Designing a nanobody against a CheX-like protein

The target is a bacterial chemotaxis phosphatase CheX-like domain-containing protein.

Target sequence: MLENLKAATFEVLETMFFLFPETLEGVAGLFHGPGVRAWVPIQGPKGLRVGLTVPLKMAQEMGANFLGISTDQLSQEKMEDVLKEAANMVAGAFLGREKASADFHLMPPQITILNLDEEKWEENGNHVLFAVDDYGMEVFLEKNGNS

Starting nanobody, numbered sequentially rather than by an antibody scheme: QVQLVESGGGLVQAGGSLRLSCAASGRSTLNYVIGWFRQAQGKEREFVATIFSYSRITYYTNSVKGRFTISRDDATNTVYLQMNSLKPEDTAIYYCAAGPPGPGGLPGDYDAADYWGQGTQVTVSS

A model of the two together, with the target as the first chain:
Amino acid sequence: MLENLKAATFEVLETMFFLFPETLEGVAGLFHGPGVRAWVPIQGPKGLRVGLTVPLKMAQEMGANFLGISTDQLSQEKMEDVLKEAANMVAGAFLGREKASADFHLMPPQITILNLDEEKWEENGNHVLFAVDDYGMEVFLEKNGNS
Amino acid sequence: QVQLVESGGGLVQAGGSLRLSCAASGRSTLNYVIGWFRQAQGKEREFVATIFSYSRITYYTNSVKGRFTISRDDATNTVYLQMNSLKPEDTAIYYCAAGPPGPGGLPGDYDAADYWGQGTQVTVSS
């Protein structure tokens, strides 16, 4: 599952955002300041959610580049819509790679702004950390709170 | 299990307008990219327009840019194609299609659409 999530995430970043992630040691040190987390609840036999976390500055660059506008023209709402779309694409590509049954359904993505300094940034069986340019990025697969 | 139902086709004079609707239902439609394709008699099916679910980014084939507008209403899960300044060469069966977003899906690979509607005829007379 985590291997397919990593592969799906790399494919979305490379083909849809023209970003080229790298696996580096010490990536946790790149997670500081304000960030954006977007995730997709997945309804099915087991409740799951798939999501990503990026620094706010990276989210703004992703939003502007994806929409083909300057950062001066980018509202927070438009930036968030692009990040929701990115989470949607990662979740869809992940389920495709897993060959998930018709019983799994993507639900509308959710998003929040957070302080990356207030989180612990460790790889484990549910979380993968990457470098993208000089940014740290997380992708995760978790049980839903009510699953 | 996505169902797509097109409506709004018909006969119209050149220079006229039509609005096509695609009502999508099913548990996976909330996250799908939805778009329009068309097939004129004796021609291959061609891409017309798509709209992303959340970013609202739209893509159009060159021959319809500036004349057609795709939009999406999340409350009704319906996608619209407003077709203005219609030309006889716009005559075709118009199909609604839905597919997964991003790589290996719409709009990048129109053969990757998972679901197709039955189509609605648009005829533009000169």

Every structure and outcome here comes from computing and comparing models of the complex, and none is measured.

1. Q: Is changing the binder's Ser55 to Asp, in CDR2, worthwhile if the goal is tighter binding? A: No, it is predicted to bind far worse than the starting design, which remains the parent. Ser55 hydrogen-bonds to target Glu85 and rests against target Phe66 and Val82. The variant has no reliable pose, but Asp would put a negative charge beside the glutamate, probably replacing a hydrogen bond with repulsion.

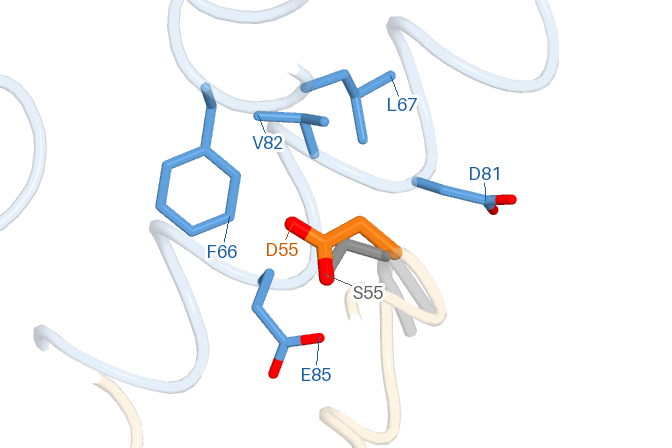
Ser55 to Asp, overlaid on the parent's pose, with the old side chain gray, the new one orange, and target Phe66, Leu67, Asp81, Val82 and Glu85 blue. The close-ups each come from a single predicted structure, whose polar contacts are dashed; the discussion ignores those that don't recur across predictions.

2. Q: What does Tyr54 to Gly, in the binder's CDR2, do to complex formation? A: Complex formation is predicted to be disfavoured. Tyr54 lies against target Lys84, Glu85, Asn88 and Pro109, and its backbone hydrogen-bonds to Glu85. Glycine removes the ring and makes the loop more flexible, either of which could explain why the variant cannot be placed with confidence.

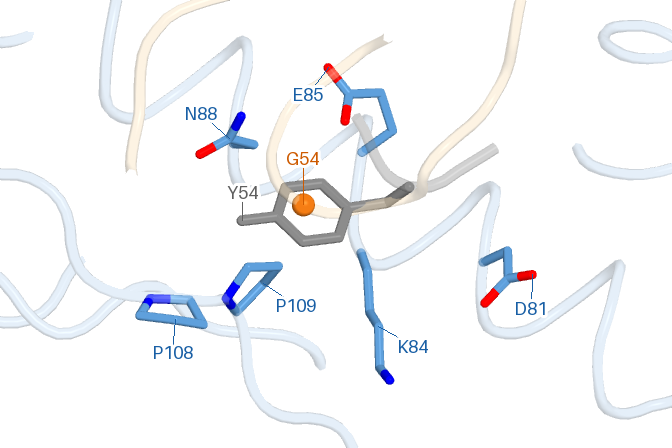
Tyr54 to Gly, with target Lys84, Glu85, Asn88 and Pro109.

3. Q: Do Phe52 to Leu, Ser53 to Asn and Tyr54 to Arg, together in CDR2, weaken or strengthen binding? A: They are predicted to weaken it. In the parent, Phe52 touches target Met16, Phe66, Glu85 and Met89, while the Ser53 backbone bonds to Glu85. Losing the rings at both 52 and 54 may cost packing, but the new pose is uncertain and no single change can be blamed.

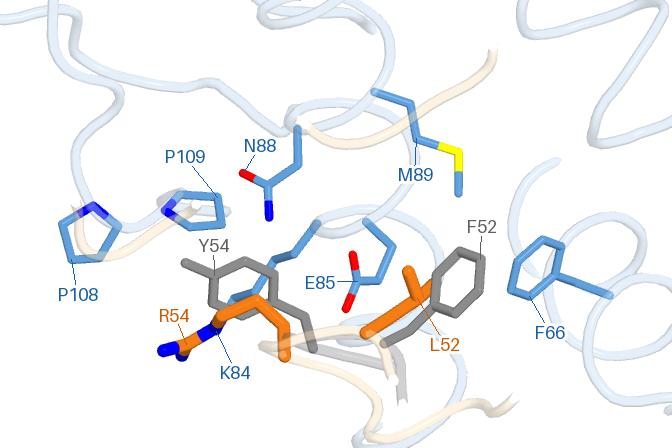
Tyr54 to Arg and Phe52 to Leu, with target Phe66, Glu85, Asn88, Met89 and Pro109.

4. Q: Is a binder with Tyr54 to Ser worth synthesizing? A: No, it is expected to bind worse. Serine keeps a hydroxyl but is probably too short to cover the target surface from Lys84 to Pro109 as tyrosine does. No dependable pose emerges, suggesting that a hydroxyl cannot stand in for the ring.

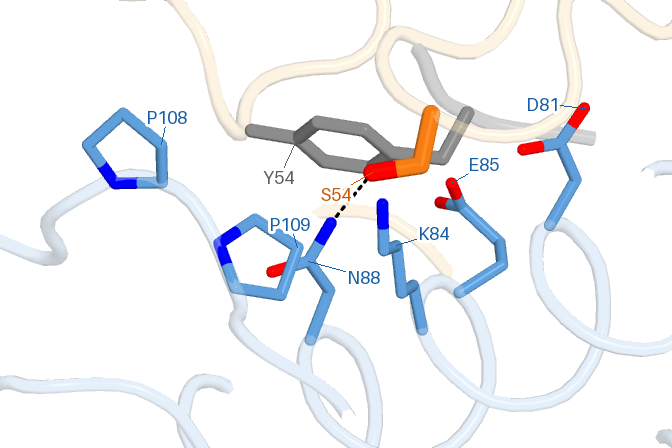
Tyr54 to Ser, beside target Lys84, Glu85, Asn88 and Pro109.

5. Q: How does Asn31 to Leu, in the binder's CDR1, affect complex formation? A: The complex is predicted to form less readily. Asn31 hydrogen-bonds to target Asn88 and the backbone of target Met107, and touches target Leu106. Leucine is similar in size, but its side chain cannot donate or accept hydrogen bonds. That is the likely cost, although the variant's own contacts are unresolved.

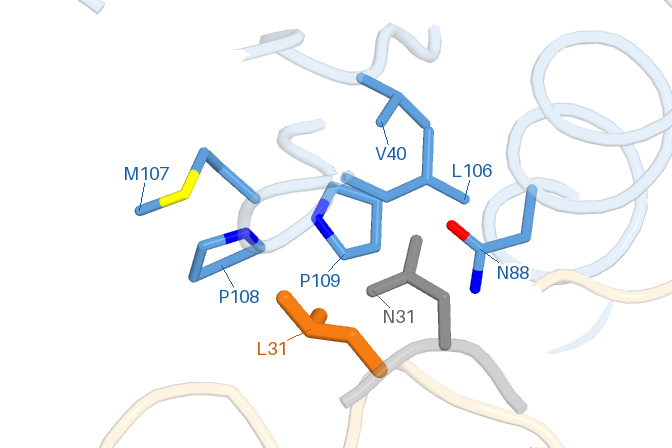
Asn31 to Leu, with target Asn88, Leu106 and Met107.

6. Q: Does the binder change Phe52 to Ile weaken or strengthen binding? A: It weakens predicted binding. Phe52 meets a largely hydrophobic target patch of Met16, Phe66 and Met89, edged by Glu85. Isoleucine is hydrophobic too, yet the variant finds no convincing placement. Its shorter, branched side chain may lack the necessary reach.

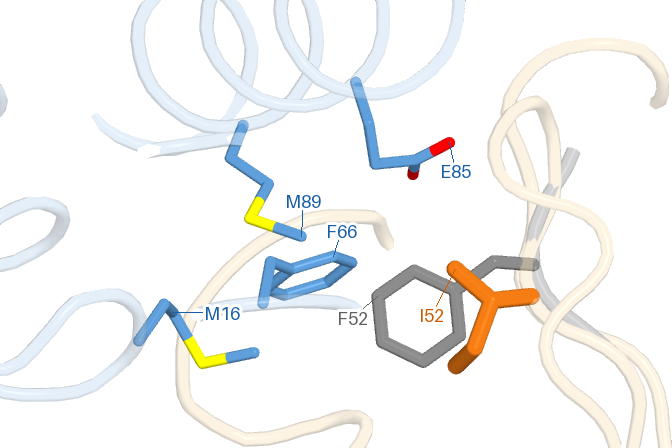
Phe52 to Ile, with target Met16, Phe66, Glu85 and Met89.

7. Q: Is Tyr54 to Thr worth making for a tighter binder? A: No, the prediction is for poorer binding. Threonine offers a methyl group more than serine, but nothing like the flat face that tyrosine presents to target Asn88 and Pro109. The pose is again uncertain, and small side chains appear to suit this position poorly.

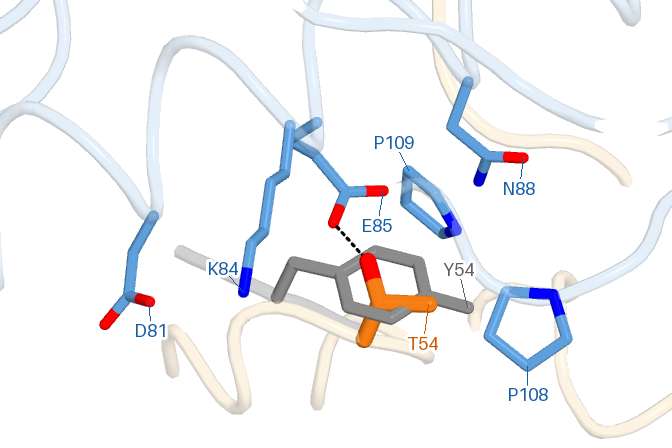
Tyr54 to Thr, near target Lys84, Glu85, Asn88 and Pro109.

8. Q: What happens to complex formation with Thr29 to Ser, in the binder's CDR1? A: It is predicted to be strongly favoured, and this variant becomes the parent. Neither residue makes lasting contact with the target, so the effect looks indirect. Binder Ser28 now touches target Leu106 and hydrogen-bonds to its backbone, and binder Asn31 gains packing against target Met107 while losing it against Asn88. Binder Phe52 and Ser55 lose touch with target Phe66 and Val82, respectively. Removing a methyl group may let CDR1 settle more comfortably along the target loop.

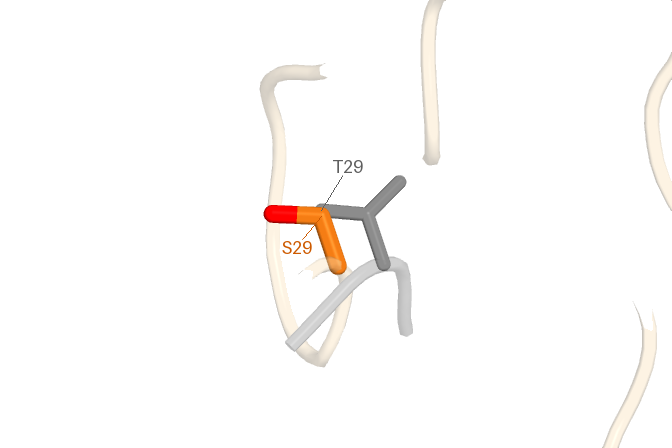
Thr29 to Ser, with no target residue near enough to draw.

9. Q: Do the binder changes Leu30 to Met, Ser55 to Pro and Pro103 to Val, one in each CDR, weaken or strengthen binding? A: They are predicted to weaken it greatly. Leu30 only grazes target Pro108, whereas Ser55 bonds to target Glu85 and Pro103 sits against target Glu11, Val12 and Met16. Proline at 55 has neither a hydroxyl nor a backbone NH to offer the glutamate. It is a plausible culprit, but the changes come together and give no trustworthy pose.

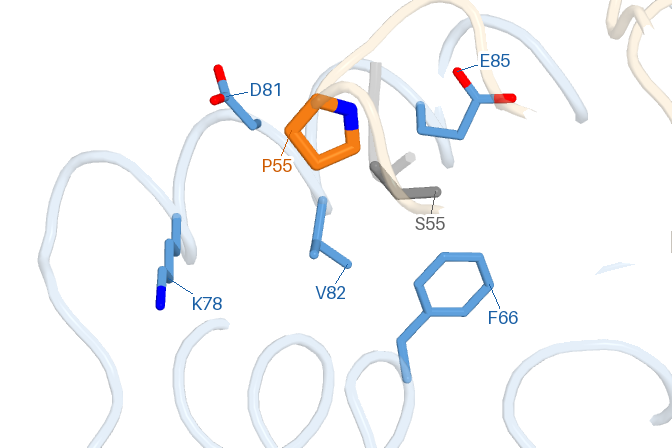
Ser55 to Pro, with target Phe66, Val82 and Glu85.

10. Q: Is Pro101 to Trp, in the binder's CDR3, worth synthesizing for tighter binding? A: No, it is expected to bind much worse. Pro101 nestles against target Asn88, Met89, Gly92 and Leu106. Tryptophan keeps Met89 but otherwise reaches to target Glu11, Val12 and Met16, while binder Pro103 loses Glu11 and Val12, and binder Asn31 loses its packing against target Met107. The bulky ring seems to displace a neighbour, and new contacts from binder Phe52 and Tyr59 to target Phe66 do not compensate.

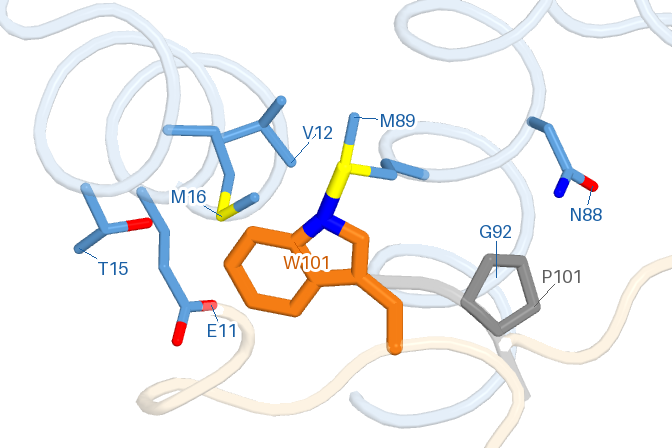
Pro101 to Trp, with target Glu11, Val12, Met16, Asn88, Met89 and Gly92.

11. Q: How does complex formation respond to Ile57 to Pro and Tyr59 to Glu in CDR2, plus Gly102 to Asp in CDR3? A: It is predicted to be disfavoured. Pro57 keeps isoleucine's contacts with target Phe66 and Leu67, Glu59 loses tyrosine's faint touch on target Met16, and Asp102 meets target Ala93. Binder Ser55 regains target Val82, but binder Asn31 and Pro101 stop packing against target Met107 and Met89, respectively. Those losses or the added negative charge may matter, though the contacts single out no cause.

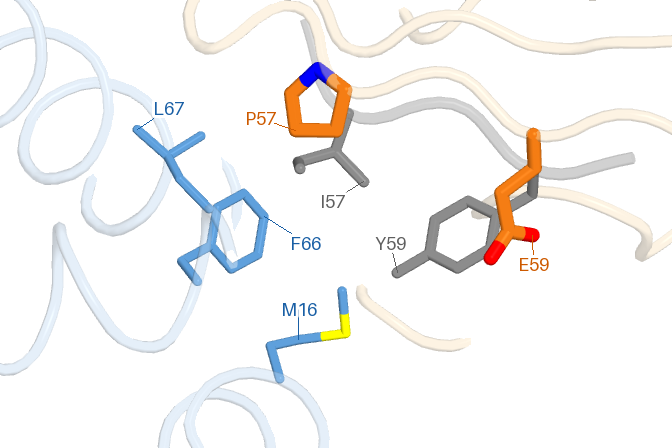
Ile57 to Pro and Tyr59 to Glu, with target Met16, Phe66 and Leu67.

12. Q: Does the binder change Tyr54 to Phe weaken or strengthen binding? A: It strengthens predicted binding and joins Ser29 in the new parent. Phenylalanine keeps the backbone hydrogen bond to target Glu85 and the packing against Glu85, Asn88 and Pro109, giving up only target Lys84. Alongside the Gly, Ser and Thr rounds, this suggests that the ring is the useful part. The contacts do not show why dropping the hydroxyl helps.

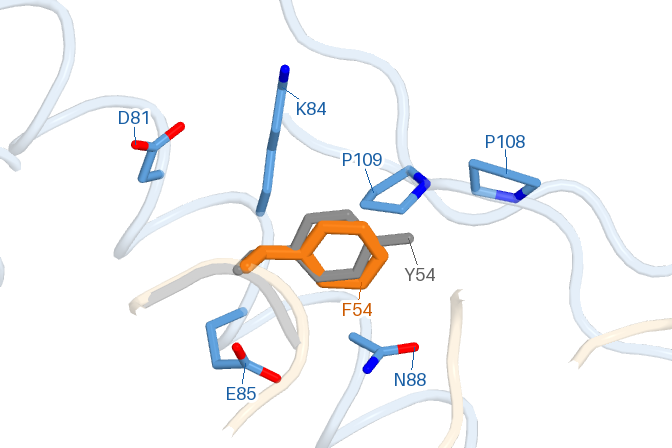
Tyr54 to Phe, with target Lys84, Glu85, Asn88 and Pro109.

13. Q: Is a binder combining Ser53 to Arg, Phe54 to Val and Pro101 to Gln worth making? A: No, its computed binding is far worse. In the parent, the backbones of Ser53 and Phe54 hold target Glu85, and Pro101 fits against target Asn88, Gly92 and Leu106. The variant has no well-defined pose. Losing both the aromatic ring and the compact proline could explain this, but the individual effects cannot be separated.

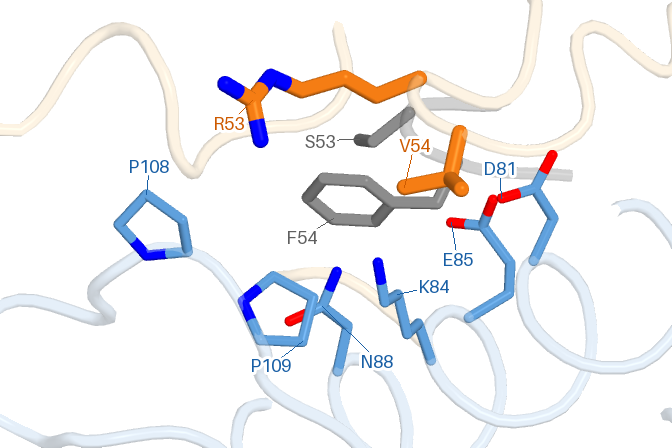
Phe54 to Val and Ser53 to Arg, with target Glu85, Asn88 and Pro109.

14. Q: What does the binder change Pro101 to Asn do to complex formation? A: It is predicted to make the complex less favourable. Asparagine retains target Leu106 but loses proline's contacts with target Asn88 and Gly92. A flexible, polar side chain probably fits this helix surface less snugly than a small, rigid ring.

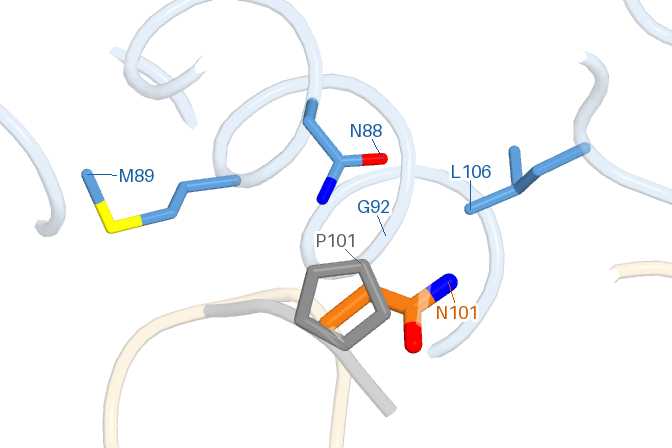
Pro101 to Asn, with target Asn88, Met89, Gly92 and Leu106.

15. Q: Do the binder changes Arg27 to His, Phe52 to Arg and Gly102 to Tyr, one in each CDR, weaken or strengthen binding? A: Together they are predicted to strengthen it, and all are kept. His27 still touches target His105 but lacks arginine's hydrogen bond to target Gln43. Arg52 lies along target Glu85 and Met89, giving up Met16 and Phe66; its length and positive charge may suit the glutamate's surroundings. Where Gly102 merely brushes target Met89, Tyr102 covers target Gly92, Ala93 and Gly96, small residues that leave room for a ring. Binder Phe54 and Pro103 also gain target Pro108 and Met16, respectively, while binder Ser28 loses packing against target Leu106. No one change can take the credit.

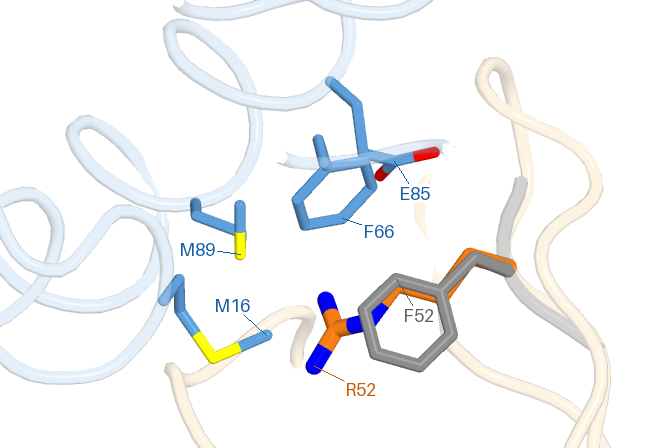
Phe52 to Arg, with target Met16, Phe66, Glu85 and Met89.

The best design carries Arg27 to His, Thr29 to Ser, Phe52 to Arg, Tyr54 to Phe and Gly102 to Tyr. Its interface is confidently modelled, and it is predicted to bind far better than the starting nanobody.

Final sequence: QVQLVESGGGLVQAGGSLRLSCAASGHSSLNYVIGWFRQAQGKEREFVATIRSFSRITYYTNSVKGRFTISRDDATNTVYLQMNSLKPEDTAIYYCAAGPPYPGGLPGDYDAADYWGQGTQVTVSS

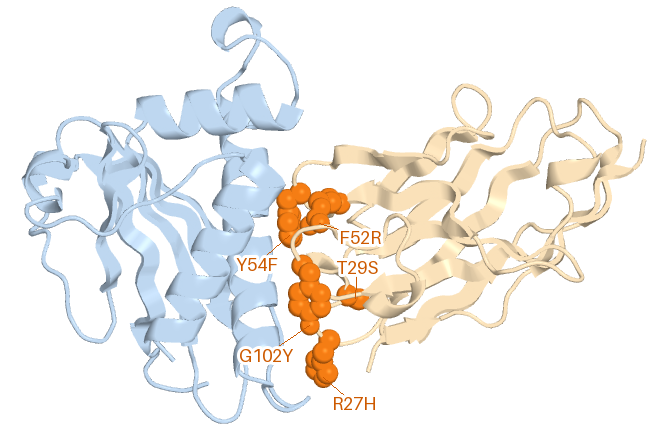
The final complex, with the target pale blue, the binder pale orange and the side chains that differ from the start as orange spheres.

The predictions favour a binder that anchors on target Glu85 and Asn88 and follows the target backbone at Leu106 and Met107. In CDR1, that means hydrogen bonds from Ser28 and Asn31, apparently helped by serine at 29. In CDR2, it means backbone bonds from positions 53 to 55 to the glutamate, an aromatic ring at 54, preferably Phe, and serine at 55, with Ile57 covering target Phe66 and Leu67. Binder position 52 seems to need reach, as Phe or Arg provides. In CDR3, compact prolines at 101 and 103 lie against the target helices, with room for Tyr102 between them, although Tyr102, Arg52 and His27 are supported only as a set. The predictions argue against an acid at binder position 55, small side chains at 54, leucine at 31, isoleucine at 52, and a bulky or polar replacement for Pro101.